# An antibody Fv against a DUF1889 family protein

The target is a DUF1889 family protein from Pseudomonadota: MNLILEKSLDILSSVVNVSTGLAHPLDESKAKELFKALYKYGVPLKVDEVYSLAIERSWSDHHAKELSKIAEKIGNGRRVQIKYPRNWGEITVKRIIAELG

The starting Fv is: VH: DVQLQESGPSLVKPSQTLSLTCSVTGDSVTRRYWSWIRKFPGNRLEYMGFVFNKESIYYNPSLKSRISITRDTSKNQYYLDLNSVTTEDTATYYCANRSGQYWGQGTLVTVSA VL: DIVLTQSPATLSVTPGNSVSLSCRASQSVIIYLHWYQQKSHESPRLLIKYISTLESGIPSRFSGSGSGTDFTLSINSVETEDFGMYFCQQSLTEPYTFGGGTKLEIK

Computed backbone of the complex, before any changes:
Amino acid sequence: MNLILEKSLDILSSVVNVSTGLAHPLDESKAKELFKALYKYGVPLKVDEVYSLAIERSWSDHHAKELSKIAEKIGNGRRVQIKYPRNWGEITVKRIIAELG
Amino acid sequence: DVQLQESGPSLVKPSQTLSLTCSVTGDSVTRRYWSWIRKFPGNRLEYMGFVFNKESIYYNPSLKSRISITRDTSKNQYYLDLNSVTTEDTATYYCANRSGQYWGQGTLVTVSA
Amino acid sequence: DIVLTQSPATLSVTPGNSVSLSCRASQSVIIYLHWYQQKSHESPRLLIKYISTLESGIPSRFSGSGSGTDFTLSINSVETEDFGMYFCQQSLTEPYTFGGGTKLEIK
Repeated sequence: MNLILEKSLDILSSVVNVSTGLAHPLDESKAKELFKALYKYGVPLKVDEVYSLAIERSWSDHHAKELSKIAEKIGNGRRVQIKYPRNWGEITVKRIIAELG
Repeated sequence: DVQLQESGPSLVKPSQTLSLTCSVTGDSVTRRYWSWIRKFPGNRLEYMGFVFNKESIYYNPSLKSRISITRDTSKNQYYLDLNSVTTEDTATYYCANRSGQYWGQGTLVTVSA
Repeated sequence: DIVLTQSPATLSVTPGNSVSLSCRASQSVIIYLHWYQQKSHESPRLLIKYISTLESGIPSRFSGSGSGTDFTLSINSVETEDFGMYFCQQSLTEPYTFGGGTKLEIK
């Protein structure tokens, strides 16, 4: 069970409009920052888990697939561009790790 | 629309294995985390465990040596096996997705000699 | 294990009045507290997830509040269809646990 990934997606889902998905550049940037931070801290980014966790959090099928594609790229070590970097992902993941520790 | 239906015996003898099936329609069993929850006489609920895949399974420690939760993607079903039952395992058993959005109707299983 | 204690065990109310149901956790569950309703001869029904988020299809007369260890389910203007059992549930840590329930009954 990957509690860090699950709780990270709880927070992402609270700040992204899951009915419109990642269409807003700031929302897409938050998703990318989150997965980059998770990858940095050694959290596995399994595509099927990311998809299913998004579905649990009321993302549409389409938007859950969008999110899982970002996770796949980052989880495979591919570089992704973040238009509006704000360090949000790093702060979020660090907080979750501290709360679980 | 996602629908769940429990099936299996309503009466099981002590020391036997309780085996239940949850049939899922309206979604693939591979797309969600799937749970078993039971309600004892007296309205106490117990979260028994859940399955996503072979690498992501959770069992309540109170049941860990007796419980198995598995899935069959070709039949779109998942299963509960509870070994070595006693009369204290008499309960209504529910299948549900882990977030609790969809529930089966529940099936009463009585453990009696 | 995180113990969830619900009070009162039984709450009698006249339809049209408002009520609050309490759930207290033995340790912080952060935001991972959910509320279920179960009427006689029915399966549990998710009402509220993550303290205060109303599940789709649930009437707006239901609301949730609280933080940390103390949580409240509120029903504004109880309707006859609302009578039954109410359970809180935590999903912060395994084992996931339920409260003992509050029975809401007609006065």

The site is mostly helical and rich in carboxylates. The heavy chain covers a target stretch that includes D48, E49, S52, L53 and E56, and also reaches M1 and E6. The light chain meets target K7, D10, S58 and E99. Numbering is sequential along each chain.

All structures here are computed, and every gain, loss or neutral effect is likewise an estimate rather than a measurement. Each step mutates the working design, the best one so far.

## The aromatic contacts and CDR-H2

The first step is light-chain Y32F in CDR-L1, where the tyrosine lies against target K7 and D10 and hydrogen-bonds to D10. Predicted affinity is much lower. No reliable pose emerges, so we can only infer that the hydroxyl matters in this starting arrangement.

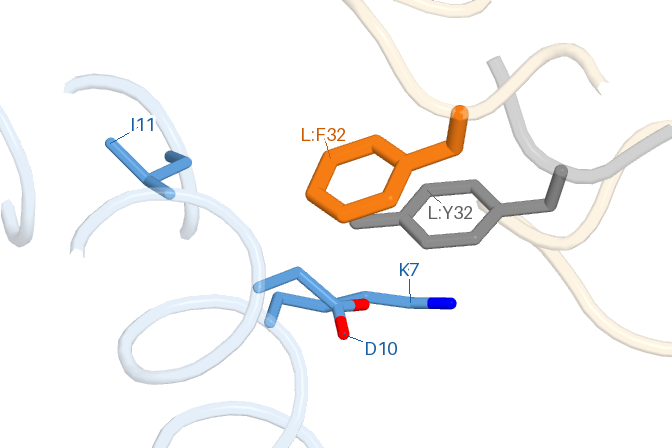
Light-chain Y32F beside target K7, D10 and I11, with the old side chain gray, the new one orange and target residues blue. Throughout, dashed lines are the polar contacts of just the one model drawn; some don't hold up in repeat predictions, and the text doesn't count them.

Heavy-chain Y33Q replaces a CDR-H1 tyrosine that hydrogen-bonds to target E49 and rests on L53. It is predicted to be very harmful, and the complex cannot be placed with confidence. Glutamine can still donate hydrogen bonds, but presumably cannot cover the leucine as a ring does.

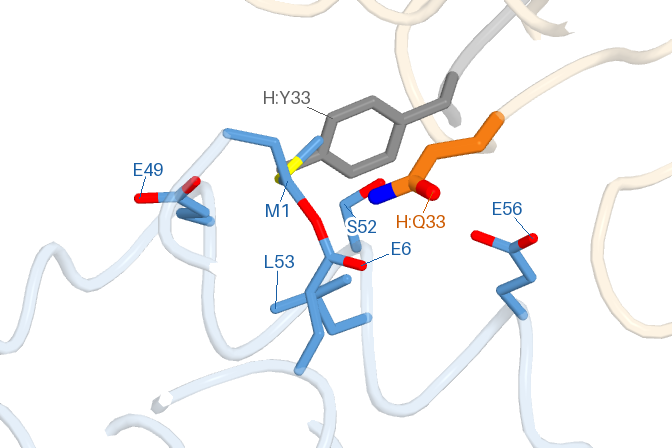
Heavy-chain Y33Q with target E49, S52, L53 and their neighbors.

In CDR-H2, heavy-chain E55Y changes the glutamate that forms a salt bridge with target K46. Predicted affinity falls sharply. The new geometry is uncertain, though losing the charge pair is a plausible cause.

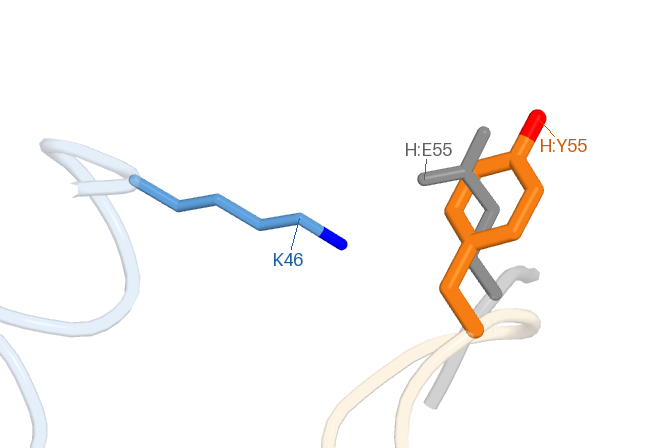
Heavy-chain E55Y opposite target K46.

Heavy-chain Y33G removes the whole side chain that meets target E49 and L53. The mutation is predicted to be very harmful and leaves no dependable pose. Glycine probably opens a gap and loosens the loop.

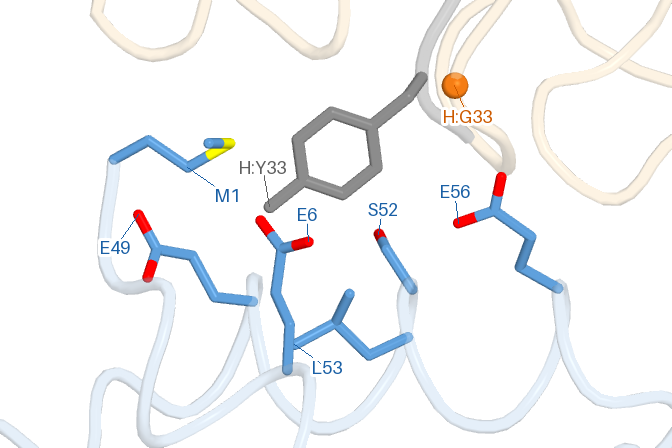
Heavy-chain Y33G with the target patch around E49, S52 and L53.

Heavy-chain F52I exchanges a ring lying across target D48, E49 and S52 for an aliphatic side chain. Predicted affinity is lower, with no trustworthy model of the new contacts. Isoleucine branches right next to the backbone, which may be awkward here.

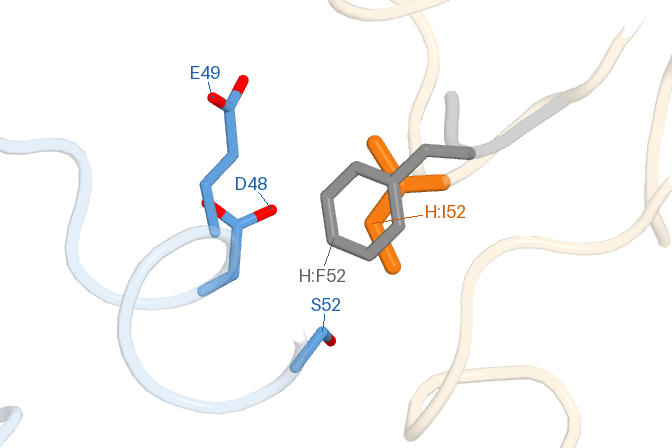
Heavy-chain F52I against target D48, E49 and S52.

Heavy-chain S56D alters a serine that only grazes target M1 and E49. This is predicted to be very harmful. The pose is unresolved, but a carboxylate so near target E49 would be expected to repel it.

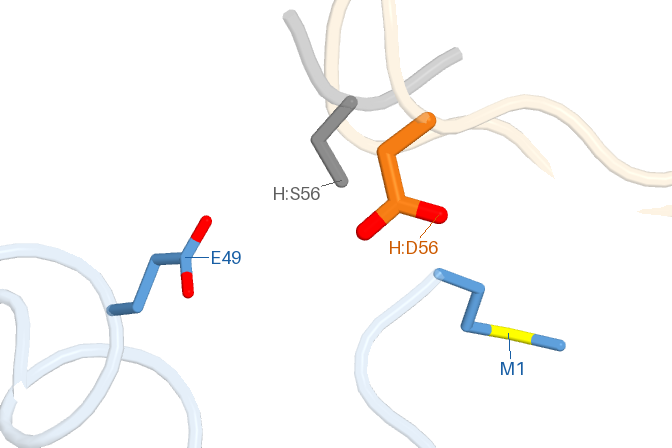
Heavy-chain S56D near target M1 and E49.

Heavy-chain F52L returns to the ring over target D48, E49 and S52. Predicted affinity is much higher, and the mutation enters the working design. Leucine keeps all three partners. Elsewhere, heavy-chain R32 settles against target I55, heavy-chain S56 meets target E49, and light-chain L92 gains a backbone hydrogen bond with target K7, while light-chain Y50 loses its packing on target D10. Since isoleucine has the same size, shape is the likely explanation: branching one carbon farther out may let the surrounding loops seat better.

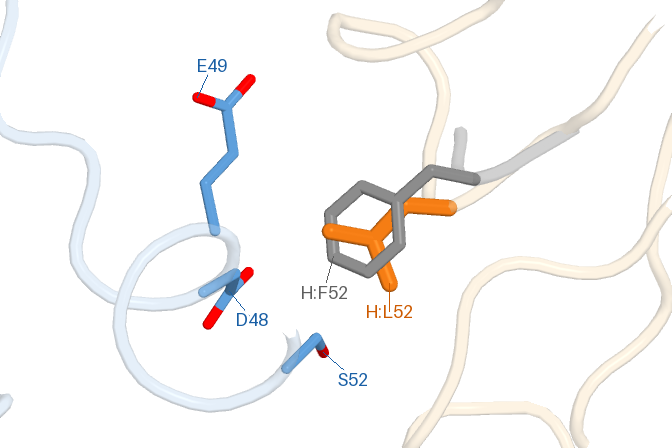
Heavy-chain F52L against target D48, E49 and S52.

## CDR-H3 and CDR-L3

Heavy-chain S99E lengthens and charges a CDR-H3 residue that just brushes target E56. The step is predicted to be very harmful. The glutamate now presses against E56, and crowding two acids together probably costs more than the added contact returns.

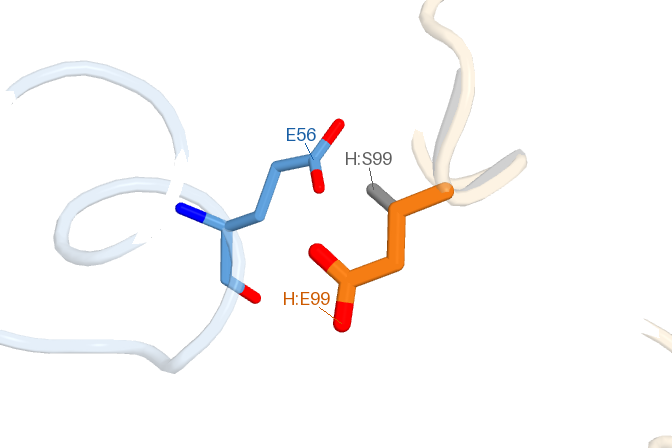
Heavy-chain S99E beside target E56.

Light-chain P95L changes a CDR-L3 proline with no consistent target contact. It is predicted to be helpful and is carried forward alongside heavy-chain F52L. The leucine makes no lasting contact either, but the network around target E56 reorganizes. E56 gains a salt bridge with heavy-chain R32 and a hydrogen bond with heavy-chain N97, and its salt bridge with heavy-chain R98 gives way to a backbone hydrogen bond. That arginine also escapes the like charge of target R57, while light-chain Y32 loses its hydrogen bond to target D10. The effect appears indirect, perhaps through loop shape or the way the two domains sit together.

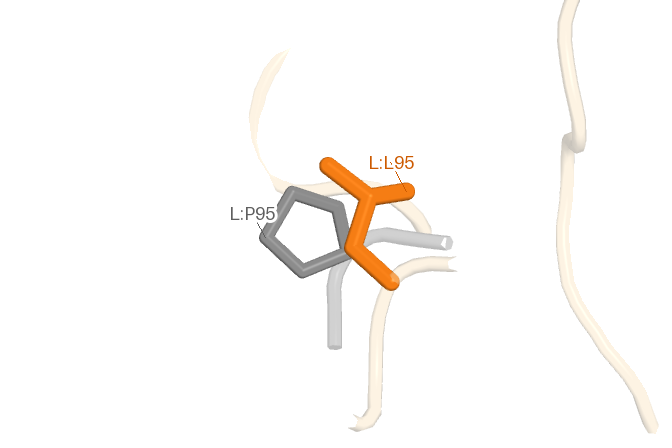
Light-chain P95L, with no target residue close enough to be drawn.

## The heavy chain along target D48 to S58

Heavy-chain N53H replaces a CDR-H2 asparagine at the fringe of target D48. Predicted affinity is lower. The histidine both packs against D48 and hydrogen-bonds to it, but heavy-chain S56 no longer packs on target E49. The larger residue may gain its contact by displacing the rest of the loop.

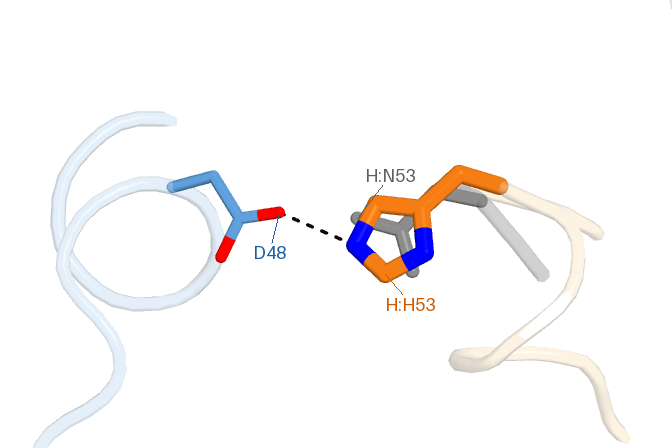
Heavy-chain N53H next to target D48.

Heavy-chain Y33H revisits the CDR-H1 tyrosine, which in the working design now rests on target S52 and L53. The mutation is predicted to be harmful. Histidine keeps the L53 contact and makes hydrogen bonds to target E49 and S52, which suggests that extra polar bonds do not make up for the larger ring's packing.

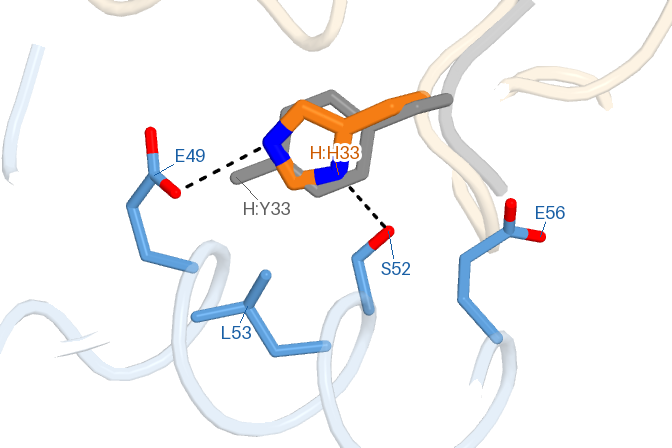
Heavy-chain Y33H among target E49, S52, L53 and E56.

Heavy-chain Y33K puts a flexible cation in place of the same ring over target S52 and L53. Predicted affinity drops. Lysine forms salt bridges with target E6 and E49, and heavy-chain R98 takes back the E56 bridge from heavy-chain R32. The ring's packing is gone, however, as are the backbone bond of heavy-chain R31 to target S52 and the packing of heavy-chain S56 on target E49. Fit seems to count for more here than complementary charge.

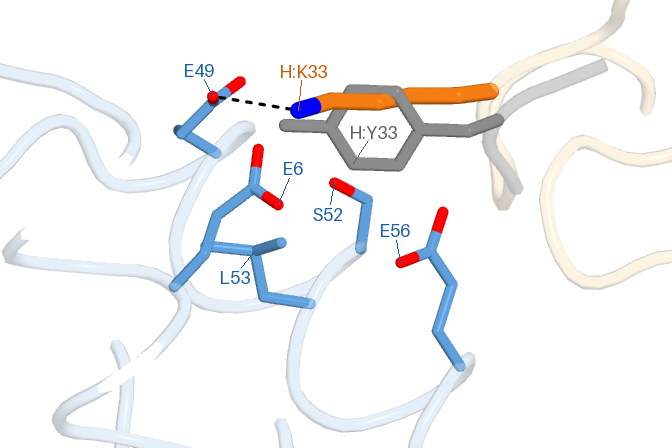
Heavy-chain Y33K with target E6, E49, S52, L53 and E56.

Next door, heavy-chain R32A trims the arginine that leans on target I55 and pairs with E56. It is predicted to be very harmful. Alanine scarcely reaches target S52, and heavy-chain R31 comes off target I55. Heavy-chain N97 and R98 lose their hydrogen bonds to target E56, and R98 reverts to its earlier salt bridge, close to target R57. Although light-chain Y32 regains its bond to target D10, the arginine looks like the anchor of the reorganized network.

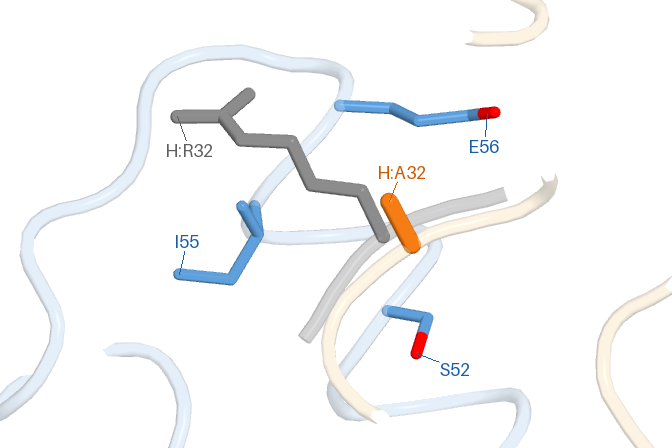
Heavy-chain R32A facing target S52, I55 and E56.

Heavy-chain Q101Y, in CDR-H3, changes a residue in marginal contact with target E56 and S58. It is predicted to be harmless, with affinity about unchanged, and the working design keeps glutamine. Tyrosine is just as peripheral, which probably explains the tolerance.

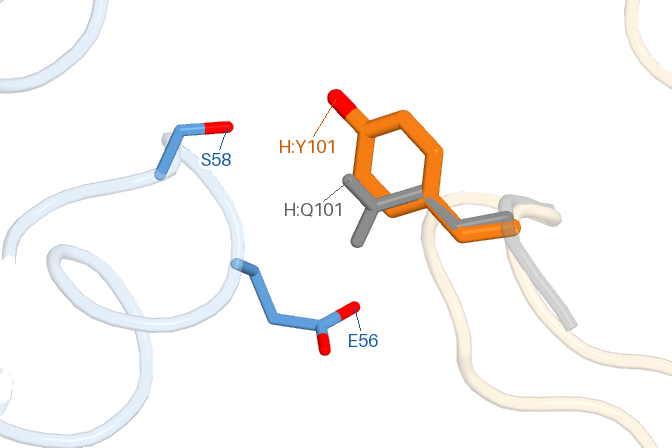
Heavy-chain Q101Y near target E56 and S58.

## Around target E49 and K7

Heavy-chain S56E replaces a serine that by now sits against target E49 and hydrogen-bonds to it. Predicted affinity is lower. Glutamate still touches E49 but trades the hydrogen bond for a close like charge, and heavy-chain R31 loses its packing on target I55. As with aspartate here, repulsion is the likely cause.

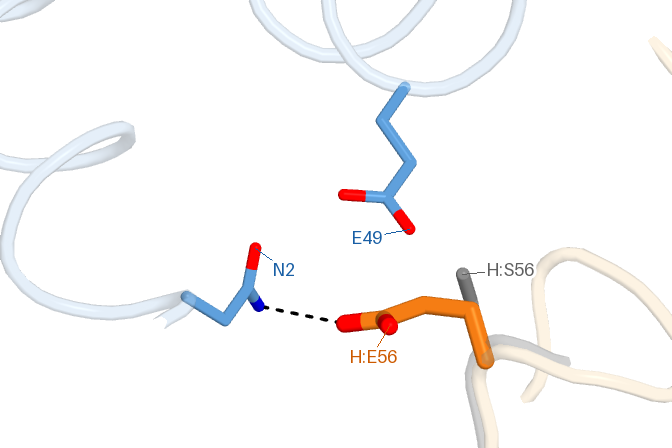
Heavy-chain S56E beside target N2 and E49.

Light-chain L92D alters a CDR-L3 residue that holds target K7 through a backbone hydrogen bond. The step is predicted to be very harmful. Aspartate keeps that bond and adds a salt bridge to K7. Meanwhile, light-chain I30 and Y50 lose their packing on target E99 and D10, respectively, and heavy-chain R98 loses its backbone bond to target E56. The new charge pair may draw the Fv out of a better overall position.

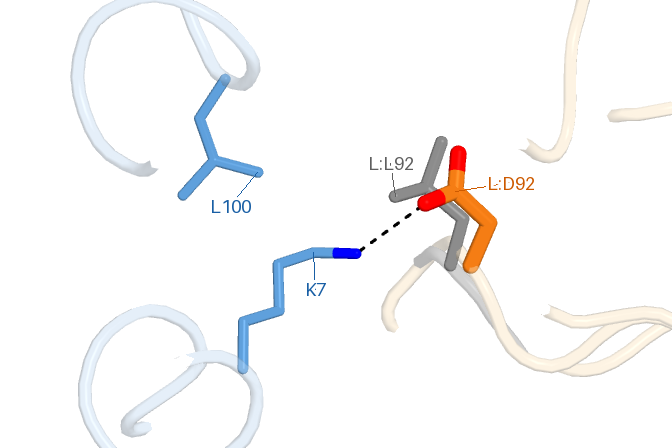
Light-chain L92D with target K7 and L100.

Heavy-chain L52K changes the leucine now lying on target E49 and S52. Predicted affinity is much lower. Lysine bridges to target D48 and both touches and hydrogen-bonds to S52, but it leaves E49, and heavy-chain S56 loses its hold on E49 too. This spot seems to suit a compact nonpolar group despite the surrounding acids.

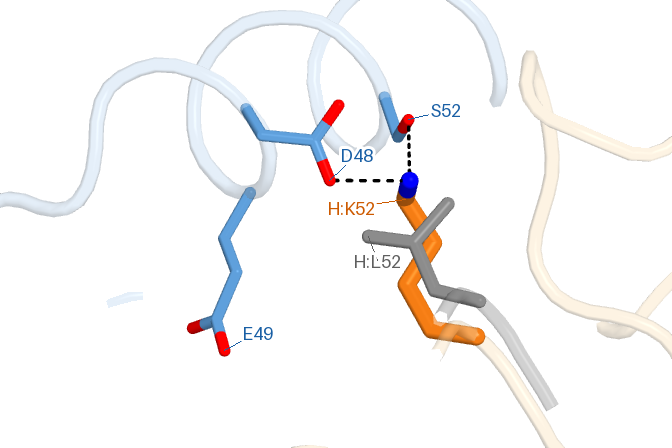
Heavy-chain L52K against target D48, E49 and S52.

## The interface as a whole

The best design carries heavy-chain F52L + light-chain P95L: VH: DVQLQESGPSLVKPSQTLSLTCSVTGDSVTRRYWSWIRKFPGNRLEYMGFVLNKESIYYNPSLKSRISITRDTSKNQYYLDLNSVTTEDTATYYCANRSGQYWGQGTLVTVSA VL: DIVLTQSPATLSVTPGNSVSLSCRASQSVIIYLHWYQQKSHESPRLLIKYISTLESGIPSRFSGSGSGTDFTLSINSVETEDFGMYFCQQSLTELYTFGGGTKLEIK

Its predicted affinity is much higher than that of the starting Fv, though confidence in the modelled interface is only moderate.

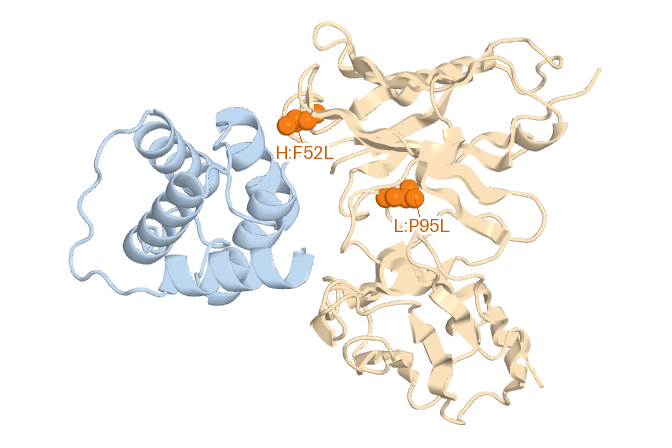
The final complex, with the target pale blue, the binder pale orange, and heavy-chain F52L + light-chain P95L as orange spheres.

The predictions favor a heavy chain fitted closely along the target helix from E49 to E56. That means tyrosine at heavy-chain 33, leucine at 52, a small neutral hydrogen-bond donor at 56, and arginine at 32, which joins heavy-chain N97, R98 and S99 around target E56. Heavy-chain R31 and F50, both untested, extend the contact to target Y51, D61 and M1. Glutamate is preferred to tyrosine at heavy-chain 55, although its bridge to target K46 is not among the final contacts.

On the light chain, the predictions favor Y32 over target K7 and D10, L92 beside K7, and leucine at 95, away from the contact surface. They disfavor acids at heavy-chain 56 and 99, which face target glutamates, and truncation of heavy-chain 32 or 33. They also disfavor new salt bridges bought at the expense of packing, as at heavy-chain 33 and 52 and light-chain 92.